Reading a tryptophan-edged strand: a nanobody against a YCII-related domain

A tryptophan sits in the middle of this binding site, its broad, greasy side chain offered by a strand of the target. Around it the surface is much more polar: a neighboring helix carries glutamates and lysines, and the strand itself has another glutamate right beside the tryptophan. A good binder has to satisfy both characters at once.

The target is a YCII-related domain-containing protein from Chlorellaceae, a family of green algae. The binder is a nanobody, a single antibody domain that grips mainly through three loops, CDR1, CDR2 and CDR3. Residues are numbered straight along each chain as shown.

Target sequence: MQASAASGNTYHVLQYKFVPDMETKRAPVRQAHLDYLKNLADEKKLAMGGALVEPLDSSLLIFRNISKEEVEKIAVEDPYTKGDLVAEWTVRRYMRVVGDAE
Starting nanobody: QVQLQESGGGLVQAGGSLTLSCAVSGLVSTIETVGWFRQAPGKEREFVAAILISIGYTYYTDSVKGRFTISRDNAKNTVFLQMNSLKPEDTAVYYCAASRTSTYSKNPTEDYFDYWGQGTQVTVSS

Here is the predicted structure of the unmutated complex.
Amino acid sequence: MQASAASGNTYHVLQYKFVPDMETKRAPVRQAHLDYLKNLADEKKLAMGGALVEPLDSSLLIFRNISKEEVEKIAVEDPYTKGDLVAEWTVRRYMRVVGDAE
Amino acid sequence: QVQLQESGGGLVQAGGSLTLSCAVSGLVSTIETVGWFRQAPGKEREFVAAILISIGYTYYTDSVKGRFTISRDNAKNTVFLQMNSLKPEDTAVYYCAASRTSTYSKNPTEDYFDYWGQGTQVTVSS
């Protein structure tokens, strides 16, 4: 099943895995990261963004109606990535089958 | 199926240069990340460099930064590793690797990559 056939929207998932001690290390850049994400949400590009907690070790960001290339650029320009706080990231196409993402 | 074929290895004097090529064939459109690993005698295979095919973003292991450059020619489905200022410790078999996922890691391991070439020998003499 193709994503366009299921919903008309396209989605990509950006997953971060954080460096050890992220809660402490992110302090000087956390606000810049949150502002970065808010702008992407205001532009209707970021549908949902957040961190996995207990423990705080990763993030899941769901993008809507932008290309894989644009998500890659978002990842490399993120204050967390530039701050060397992201141990790894991946981008994959995501097929939304259910759920309110508008 | 994806196939990777390295070329350009050989013998070179310390301080010299070589360019390695990795030709990608088969289901090329499924490949998102291409990289190079190397394995010296008696050592484990280690990450050298990688490139995101679509946007050209590159990342390197610390020991080669400033000396090695990874690049791509998407029209020819080929990735290159330009190796300058070569040192005897760069002597290794160099492997091309590819992933179906757009990926970055500070410390990439072999399991990030789905496909592997057969390797090409680089020997740097003093």

All structures here are computed models, and every change in binding is a prediction, not a measurement.

In the starting model, CDR3 runs along the target's strand from Ala87 to Val91, pairing backbone to backbone, while CDR2 covers the helix residues Glu69, Glu72, Lys73 and Val76. From CDR1, the binder's Glu32 forms a salt bridge with the target's Lys68. Each mutant below is compared with the best design so far.

Problem: Take the starting design and make two mutations, tryptophan in place of Tyr57 in CDR2 and isoleucine in place of Ser105 in CDR3. Will the target be bound less tightly?

Solution: Yes, less tightly, according to the prediction. Trp57 still rests against the target's Val76, as Tyr57 did, and Ile105 gains a fuller contact with Glu88. Elsewhere, though, the binder's Lys106 loses a hydrogen bond to the backbone of Asp84, and Tyr112 loses its hydrogen bond to Glu88. Extra bulk may have disturbed these polar contacts, but the two mutations can't be told apart. The starting design stays the best so far.

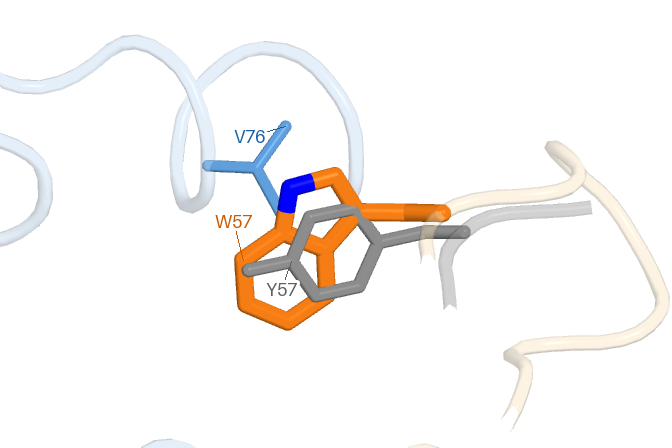
Tryptophan in place of the binder's Tyr57, near the target's Val76, with the old side chain in gray, the new one in orange and the target in blue. Dashes in these pictures mark polar contacts in a single prediction; only those that persist from model to model count as bonds in the text.

Problem: Position 52 lies in CDR2, between the target's helix and its strand. Is valine in place of Leu52 likely to make the binder stickier toward the target?

Solution: Yes, it is predicted to be stickier. The contacts don't show why: Leu52 lies against the target's Glu72 and Trp89, while the shorter Val52 only grazes them. Both side chains are nonpolar, so the character of the spot is kept while its size shrinks. Perhaps the smaller residue lets its neighbors settle better, but that is a guess. Val52 is carried forward.

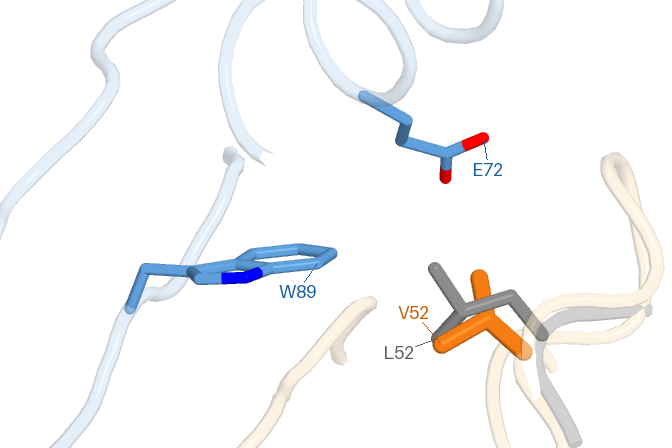
Valine in place of the binder's Leu52, beside the target's Glu72 and Trp89.

Problem: Thr103 sits in the stretch of CDR3 that runs along the target's strand. With Val52 in place, is serine in place of Thr103 a predicted upgrade?

Solution: No, a downgrade is predicted. The side chain of Thr103 hydrogen-bonds to the backbone of the target's Trp89. Ser103 also has a hydroxyl, but in the model it leaves that bond unmade and touches Thr90 instead. The lost hydrogen bond is a plausible reason for the drop. Thr103 stays for now.

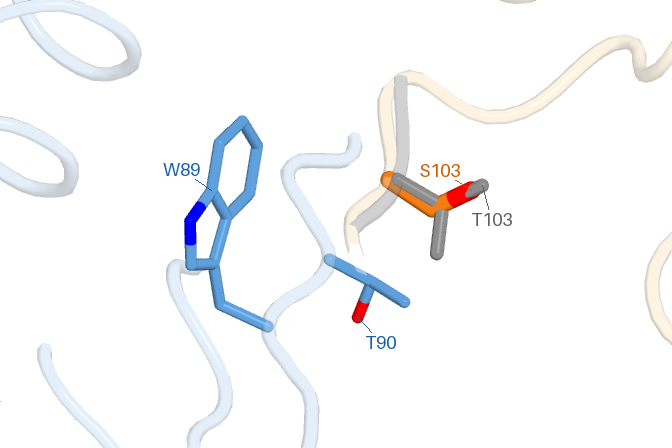
Serine in place of the binder's Thr103, beside the target's Trp89 and Thr90.

Problem: Two residues further along CDR3 is Ser105, a small side chain facing the target's Glu88. What's the likely effect of phenylalanine in place of Ser105?

Solution: Likely a large loss in binding. Phe105 still lies against Glu88, but Tyr112 of the binder loses all its contact with that same glutamate, including a hydrogen bond, and Lys106 loses its hydrogen bond to the backbone of Asp84. A big, greasy ring beside a charged residue probably costs more than it brings. Ser105 is kept.

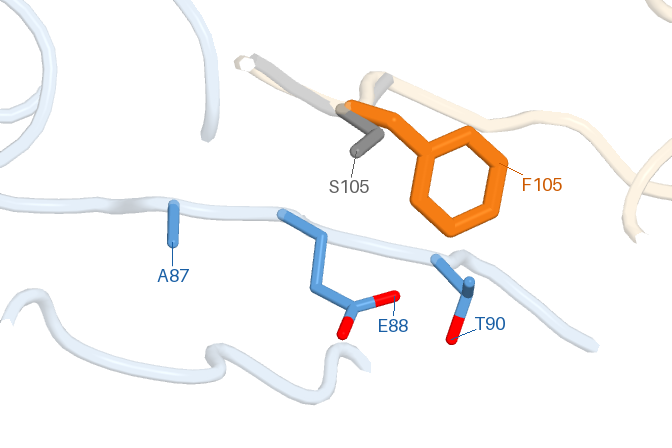
Phenylalanine in place of the binder's Ser105, near the target's Ala87, Glu88 and Thr90.

Problem: Tyr104 is the CDR3 residue that meets the target's tryptophan. Determine whether predicted binding rises after threonine replaces Tyr104.

Solution: No, it falls, and by a wide margin. Tyr104 lays its side chain against Trp89 and pairs with it backbone to backbone. With Thr104, the model no longer settles on a reliable way for the two proteins to fit together, so no new contacts can be read. Threonine is much smaller and has no ring, and it likely leaves Trp89 poorly covered. Tyr104 remains.

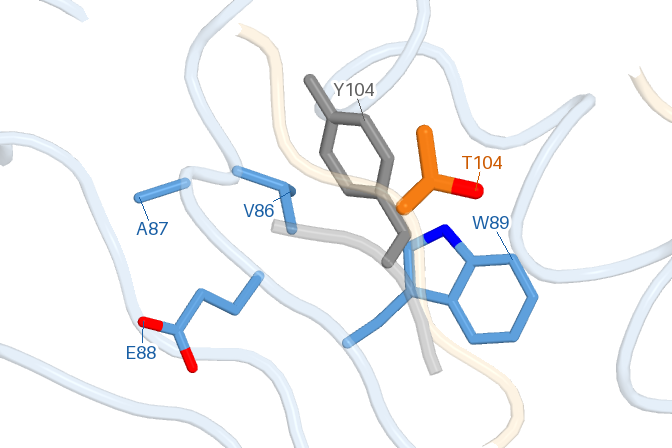
Threonine in place of the binder's Tyr104, with the target's Val86, Ala87, Glu88 and Trp89.

Problem: Now make two mutations together, isoleucine in place of Tyr57 in CDR2 and phenylalanine in place of Tyr112 near the end of CDR3. Will the target be bound less tightly?

Solution: Yes, much less tightly, by prediction, and again the modelled complex is too uncertain to interpret. Before the change, Tyr57 touches the target's Val76, and Tyr112 both touches Glu88 and hydrogen-bonds to it. Phenylalanine lacks the hydroxyl needed for that bond, and isoleucine lacks an aromatic ring. Either loss could matter, and this mutant doesn't separate them. Neither mutation is kept.

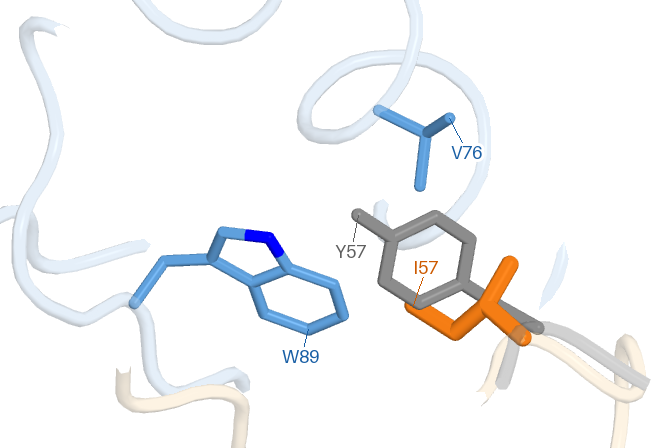
Isoleucine in place of the binder's Tyr57, near the target's Val76 and Trp89.

Problem: Return to Tyr112 alone, still on the design with Val52. Is lysine in place of Tyr112 likely to make the binder stickier toward the target?

Solution: Yes, likely stickier. Tyr112 has a hydrogen bond and surface contact with the target's Glu88; Lys112 exchanges them for a salt bridge. A positive charge facing a negative one is a natural match, and that probably explains the predicted gain. Lys112 joins Val52 in the best design so far.

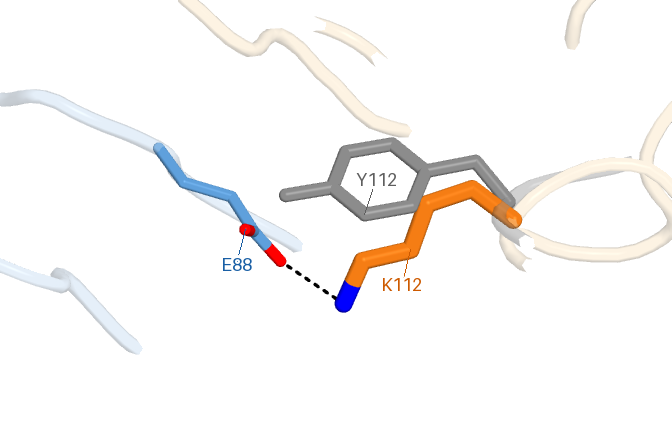
Lysine in place of the binder's Tyr112, facing the target's Glu88.

Problem: With Lys112 present, serine in place of Thr103 can be asked about afresh. Is it a predicted upgrade this time?

Solution: No, more of a sidegrade. The contacts change just as they did before: the side chain's hydrogen bond to the backbone of Trp89 goes, and contact with the target's Thr90 appears. Yet this time the predicted cost has vanished. The background has changed only at position 112, so the value of Thr103 seems to depend on its surroundings, though the contacts don't show how. The best design keeps Thr103.

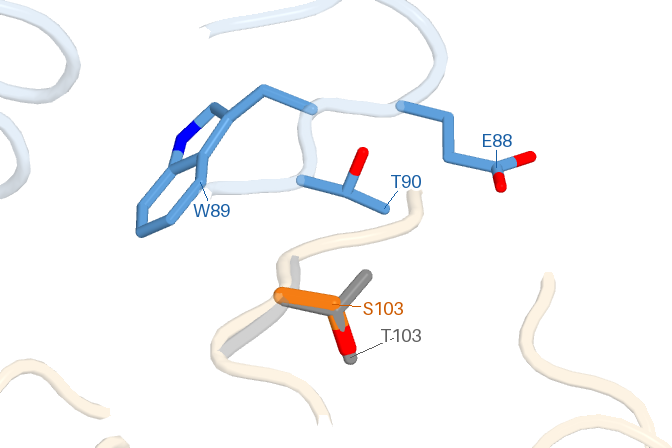
Serine in place of the binder's Thr103, with the target's Glu88, Trp89 and Thr90, in the design carrying Lys112.

Problem: Consider a double mutant, isoleucine in place of Tyr57 and arginine in place of Tyr104. What's the likely effect?

Solution: Likely a loss in binding. In the current best model Tyr57 reaches both Val76 and Trp89 of the target; Ile57 keeps only a light touch on Val76. Arg104 still covers Trp89 and keeps the backbone pairing. Ser105 even gains a hydrogen bond to Glu88, while Lys106 loses contact with Val19. The missing ring at 57 may be part of the cost, but Arg104 could share the blame. Both tyrosines stay.

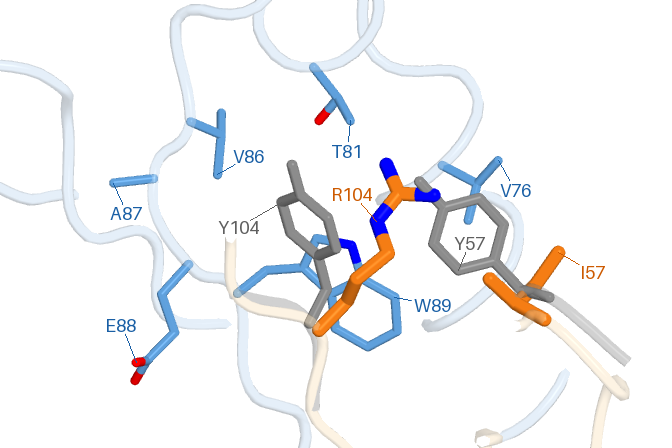
Arginine in place of Tyr104 and isoleucine in place of Tyr57 on the binder, with target residues including Val76, Glu88 and Trp89.

Problem: Phenylalanine is tyrosine without the hydroxyl. Determine whether predicted binding rises after phenylalanine replaces Tyr57.

Solution: No, it stays flat. Phe57 touches the target's Val76 and Trp89 just as Tyr57 does; the one recorded loss is Lys106's contact with Val19. The hydroxyl at position 57 therefore seems dispensable, with the ring doing most of the work. With no gain to bank, Tyr57 is retained.

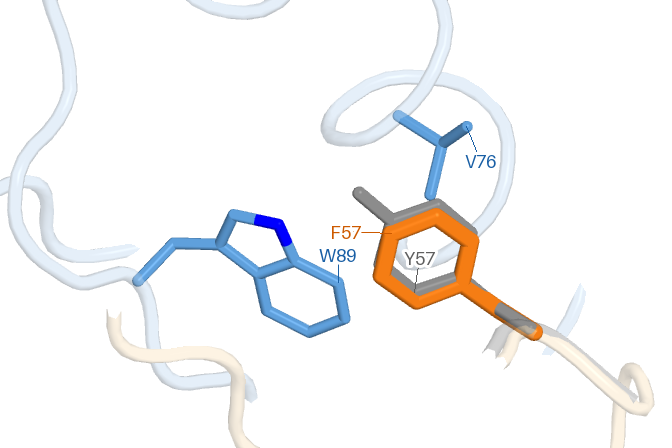
Phenylalanine in place of the binder's Tyr57, against the target's Val76 and Trp89.

Problem: Histidine is also a ring, but smaller and more polar than tyrosine's. Will the target be bound less tightly after histidine replaces Tyr104?

Solution: Yes, far less tightly, the prediction says. The listed contacts offer no explanation, since His104 still lies against Trp89 and still pairs with its backbone. One possibility is that a smaller, more polar side chain is a poorer partner for the greasy face of tryptophan, even when the two touch. Tyr104 holds its place.

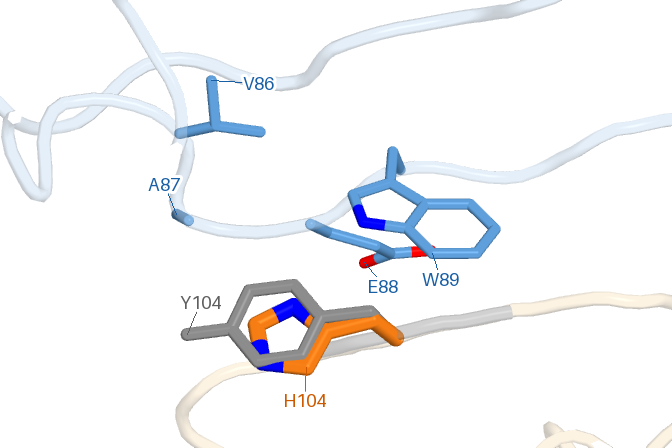
Histidine in place of the binder's Tyr104, with the target's Val86, Ala87, Glu88 and Trp89.

Problem: Methionine has no ring at all, but it is long, flexible and nonpolar. Is methionine in place of Tyr104 likely to make the binder stickier toward the target?

Solution: No, likely unchanged. Met104 covers Trp89, adds contact with the target's Val86 and keeps the backbone pairing, while Thr103 picks up contact with Thr90. Length and a nonpolar surface appear able to stand in for the aromatic ring here. The design is not updated.

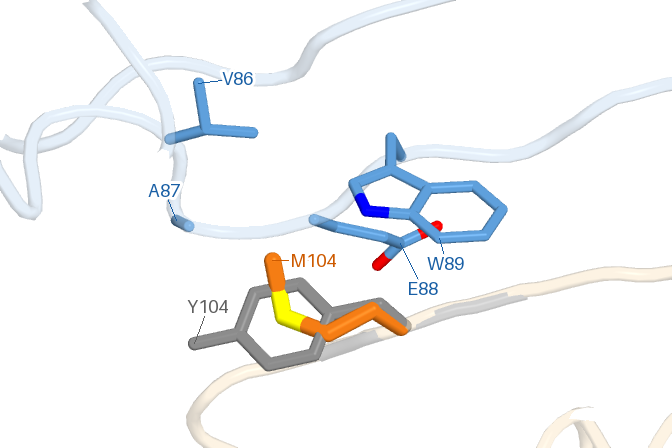
Methionine in place of the binder's Tyr104, with the target's Val86, Ala87, Glu88 and Trp89.

Problem: Next come two mutations at once, histidine in place of Tyr57 and leucine in place of Thr103. Is the pair a predicted upgrade?

Solution: No, a sidegrade. His57 still meets the target's Val76 but gives up Trp89, and Leu103 trades its predecessor's hydrogen bond for light contact with Trp89 and Thr90. Together they come out about even, so an aromatic ring at 57 may be enough even when it is histidine's. A gain at one position could still be hiding a loss at the other. Neither is carried forward.

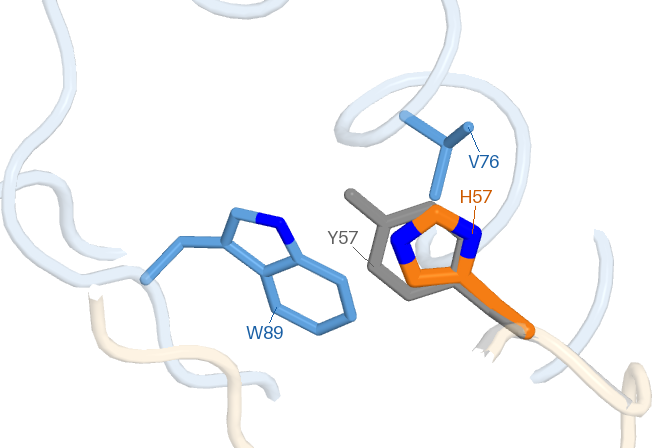
Histidine in place of the binder's Tyr57, near the target's Val76 and Trp89.

Problem: Valine is close to threonine in size but has no hydroxyl. What's the likely effect of valine in place of Thr103?

Solution: Likely no real change. Val103 can't make the side-chain hydrogen bond to Trp89's backbone, and it lies against the target's Thr90 instead. In the design with Lys112, then, that hydrogen bond looks expendable, in line with the serine result on the same background. Thr103 stays in the best design.

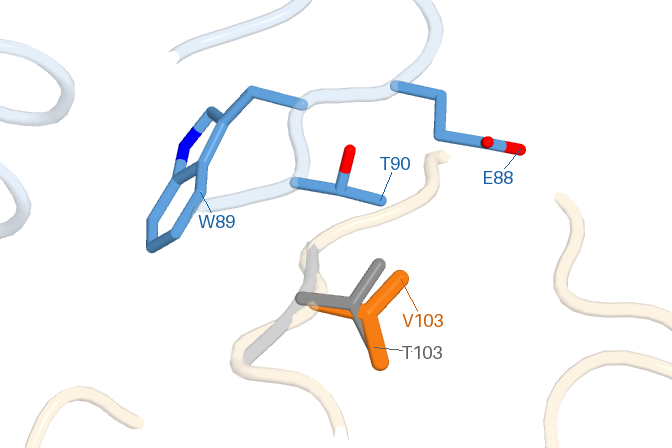
Valine in place of the binder's Thr103, with the target's Glu88, Trp89 and Thr90.

Problem: Ile55 is at the heart of CDR2, over the target's helix. Determine whether predicted binding rises after histidine replaces Ile55.

Solution: No, it falls. Ile55 lies across Glu69, Glu72 and Lys73 of the target. His55 loses Glu69, though its backbone gains a hydrogen bond to Glu72 and Val52 moves into contact with that residue too. The gains evidently don't make up for the change, perhaps because histidine is more polar and gives up some nonpolar cover. Ile55 is kept.

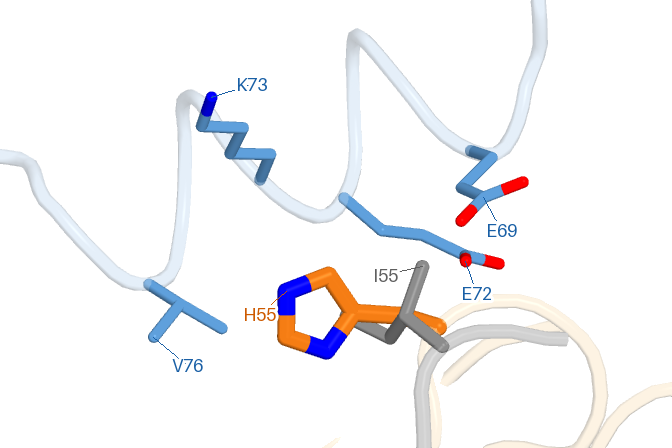
Histidine in place of the binder's Ile55, over the target's Glu69, Glu72, Lys73 and Val76.

Problem: Combine glycine in place of Tyr57 with glutamine in place of Lys106, a CDR3 residue near the target's Asp84. Will the target be bound less tightly?

Solution: Yes, far less tightly, by prediction. Gly57 has no side chain to offer and makes no lasting contact with the target. Gln106 hydrogen-bonds to the backbone of Asp84 and Val86, but being uncharged it can't replace the salt bridge Lys106 makes with Asp84. Both losses are plausible causes, and their shares are unknown. Tyr57 and Lys106 both remain.

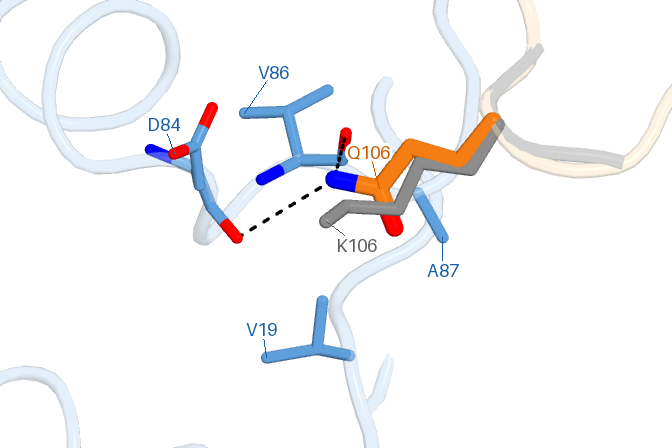
Glutamine in place of the binder's Lys106, near the target's Val19, Asp84, Val86 and Ala87.

Problem: Finally for CDR3's strand-facing stretch, put isoleucine in place of Thr101 and serine in place of Thr103. Is this pair likely to make the binder stickier toward the target?

Solution: Yes, likely stickier. Thr101 touches only the target's Thr90, whereas Ile101 reaches Arg92 as well. Ser103 again swaps its hydrogen bond for contact with Thr90. On this same background, serine at 103 alone made no real difference, so the gain probably comes from the larger, nonpolar Ile101, or from the two acting together. Both mutations are adopted.

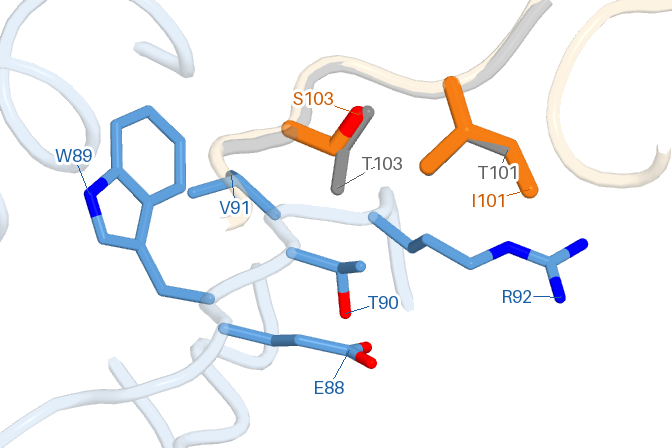
Isoleucine in place of Thr101 and serine in place of Thr103 on the binder, along the target's strand from Glu88 to Arg92.

That mutant is the overall best. It carries Val52, Ile101, Ser103 and Lys112, and it is predicted to bind far better than the starting design, with a confidently modelled interface.

Final nanobody: QVQLQESGGGLVQAGGSLTLSCAVSGLVSTIETVGWFRQAPGKEREFVAAIVISIGYTYYTDSVKGRFTISRDNAKNTVFLQMNSLKPEDTAVYYCAASRISSYSKNPTEDKFDYWGQGTQVTVSS

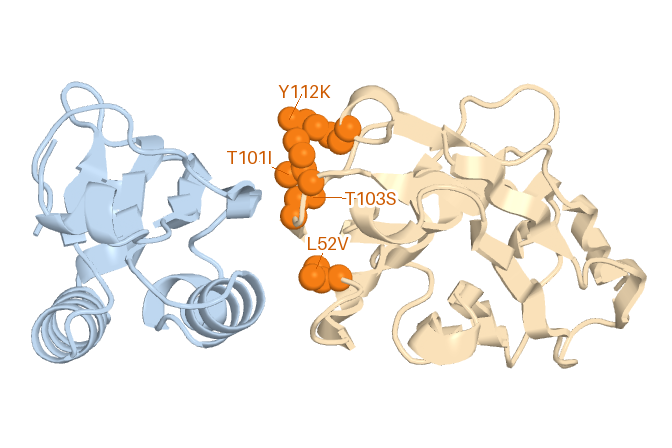
The whole final complex, with the target in pale blue, the binder in pale orange and the side chains that differ from the start as orange spheres.

What does this target want from a binder? The predictions favor a large, mostly nonpolar side chain at position 104 to cover Trp89. Tyrosine and methionine do equally well, while threonine and histidine are costly; arginine also fared badly, though alongside a change at 57. Position 57 favors an aromatic ring near Val76 and Trp89. Phenylalanine matches tyrosine, and histidine held level in a pair, but isoleucine and glycine appeared only in losing pairs, as did the bulkier tryptophan.

Charge should be matched around the edges. Lysine at 112 suits Glu88, and lysine at 106 suits Asp84, although the case for 106 rests on a double mutant. Glu32 pairs with Lys68 but also sits near the like-charged Glu72; it was never varied, nor were Ser54 and Ser102, which hydrogen-bond to Glu72.

Over the helix, isoleucine at 55 is favored over histidine, and a compact valine at 52 over leucine. Along the strand, isoleucine at 101 looks helpful, while 103 is forgiving once Lys112 is present. Position 105 is best kept small: phenylalanine there is predicted to do great harm, and isoleucine was part of a losing pair. Above all, avoid crowding Glu88 with greasy bulk, and avoid leaving Trp89 to a small or polar partner.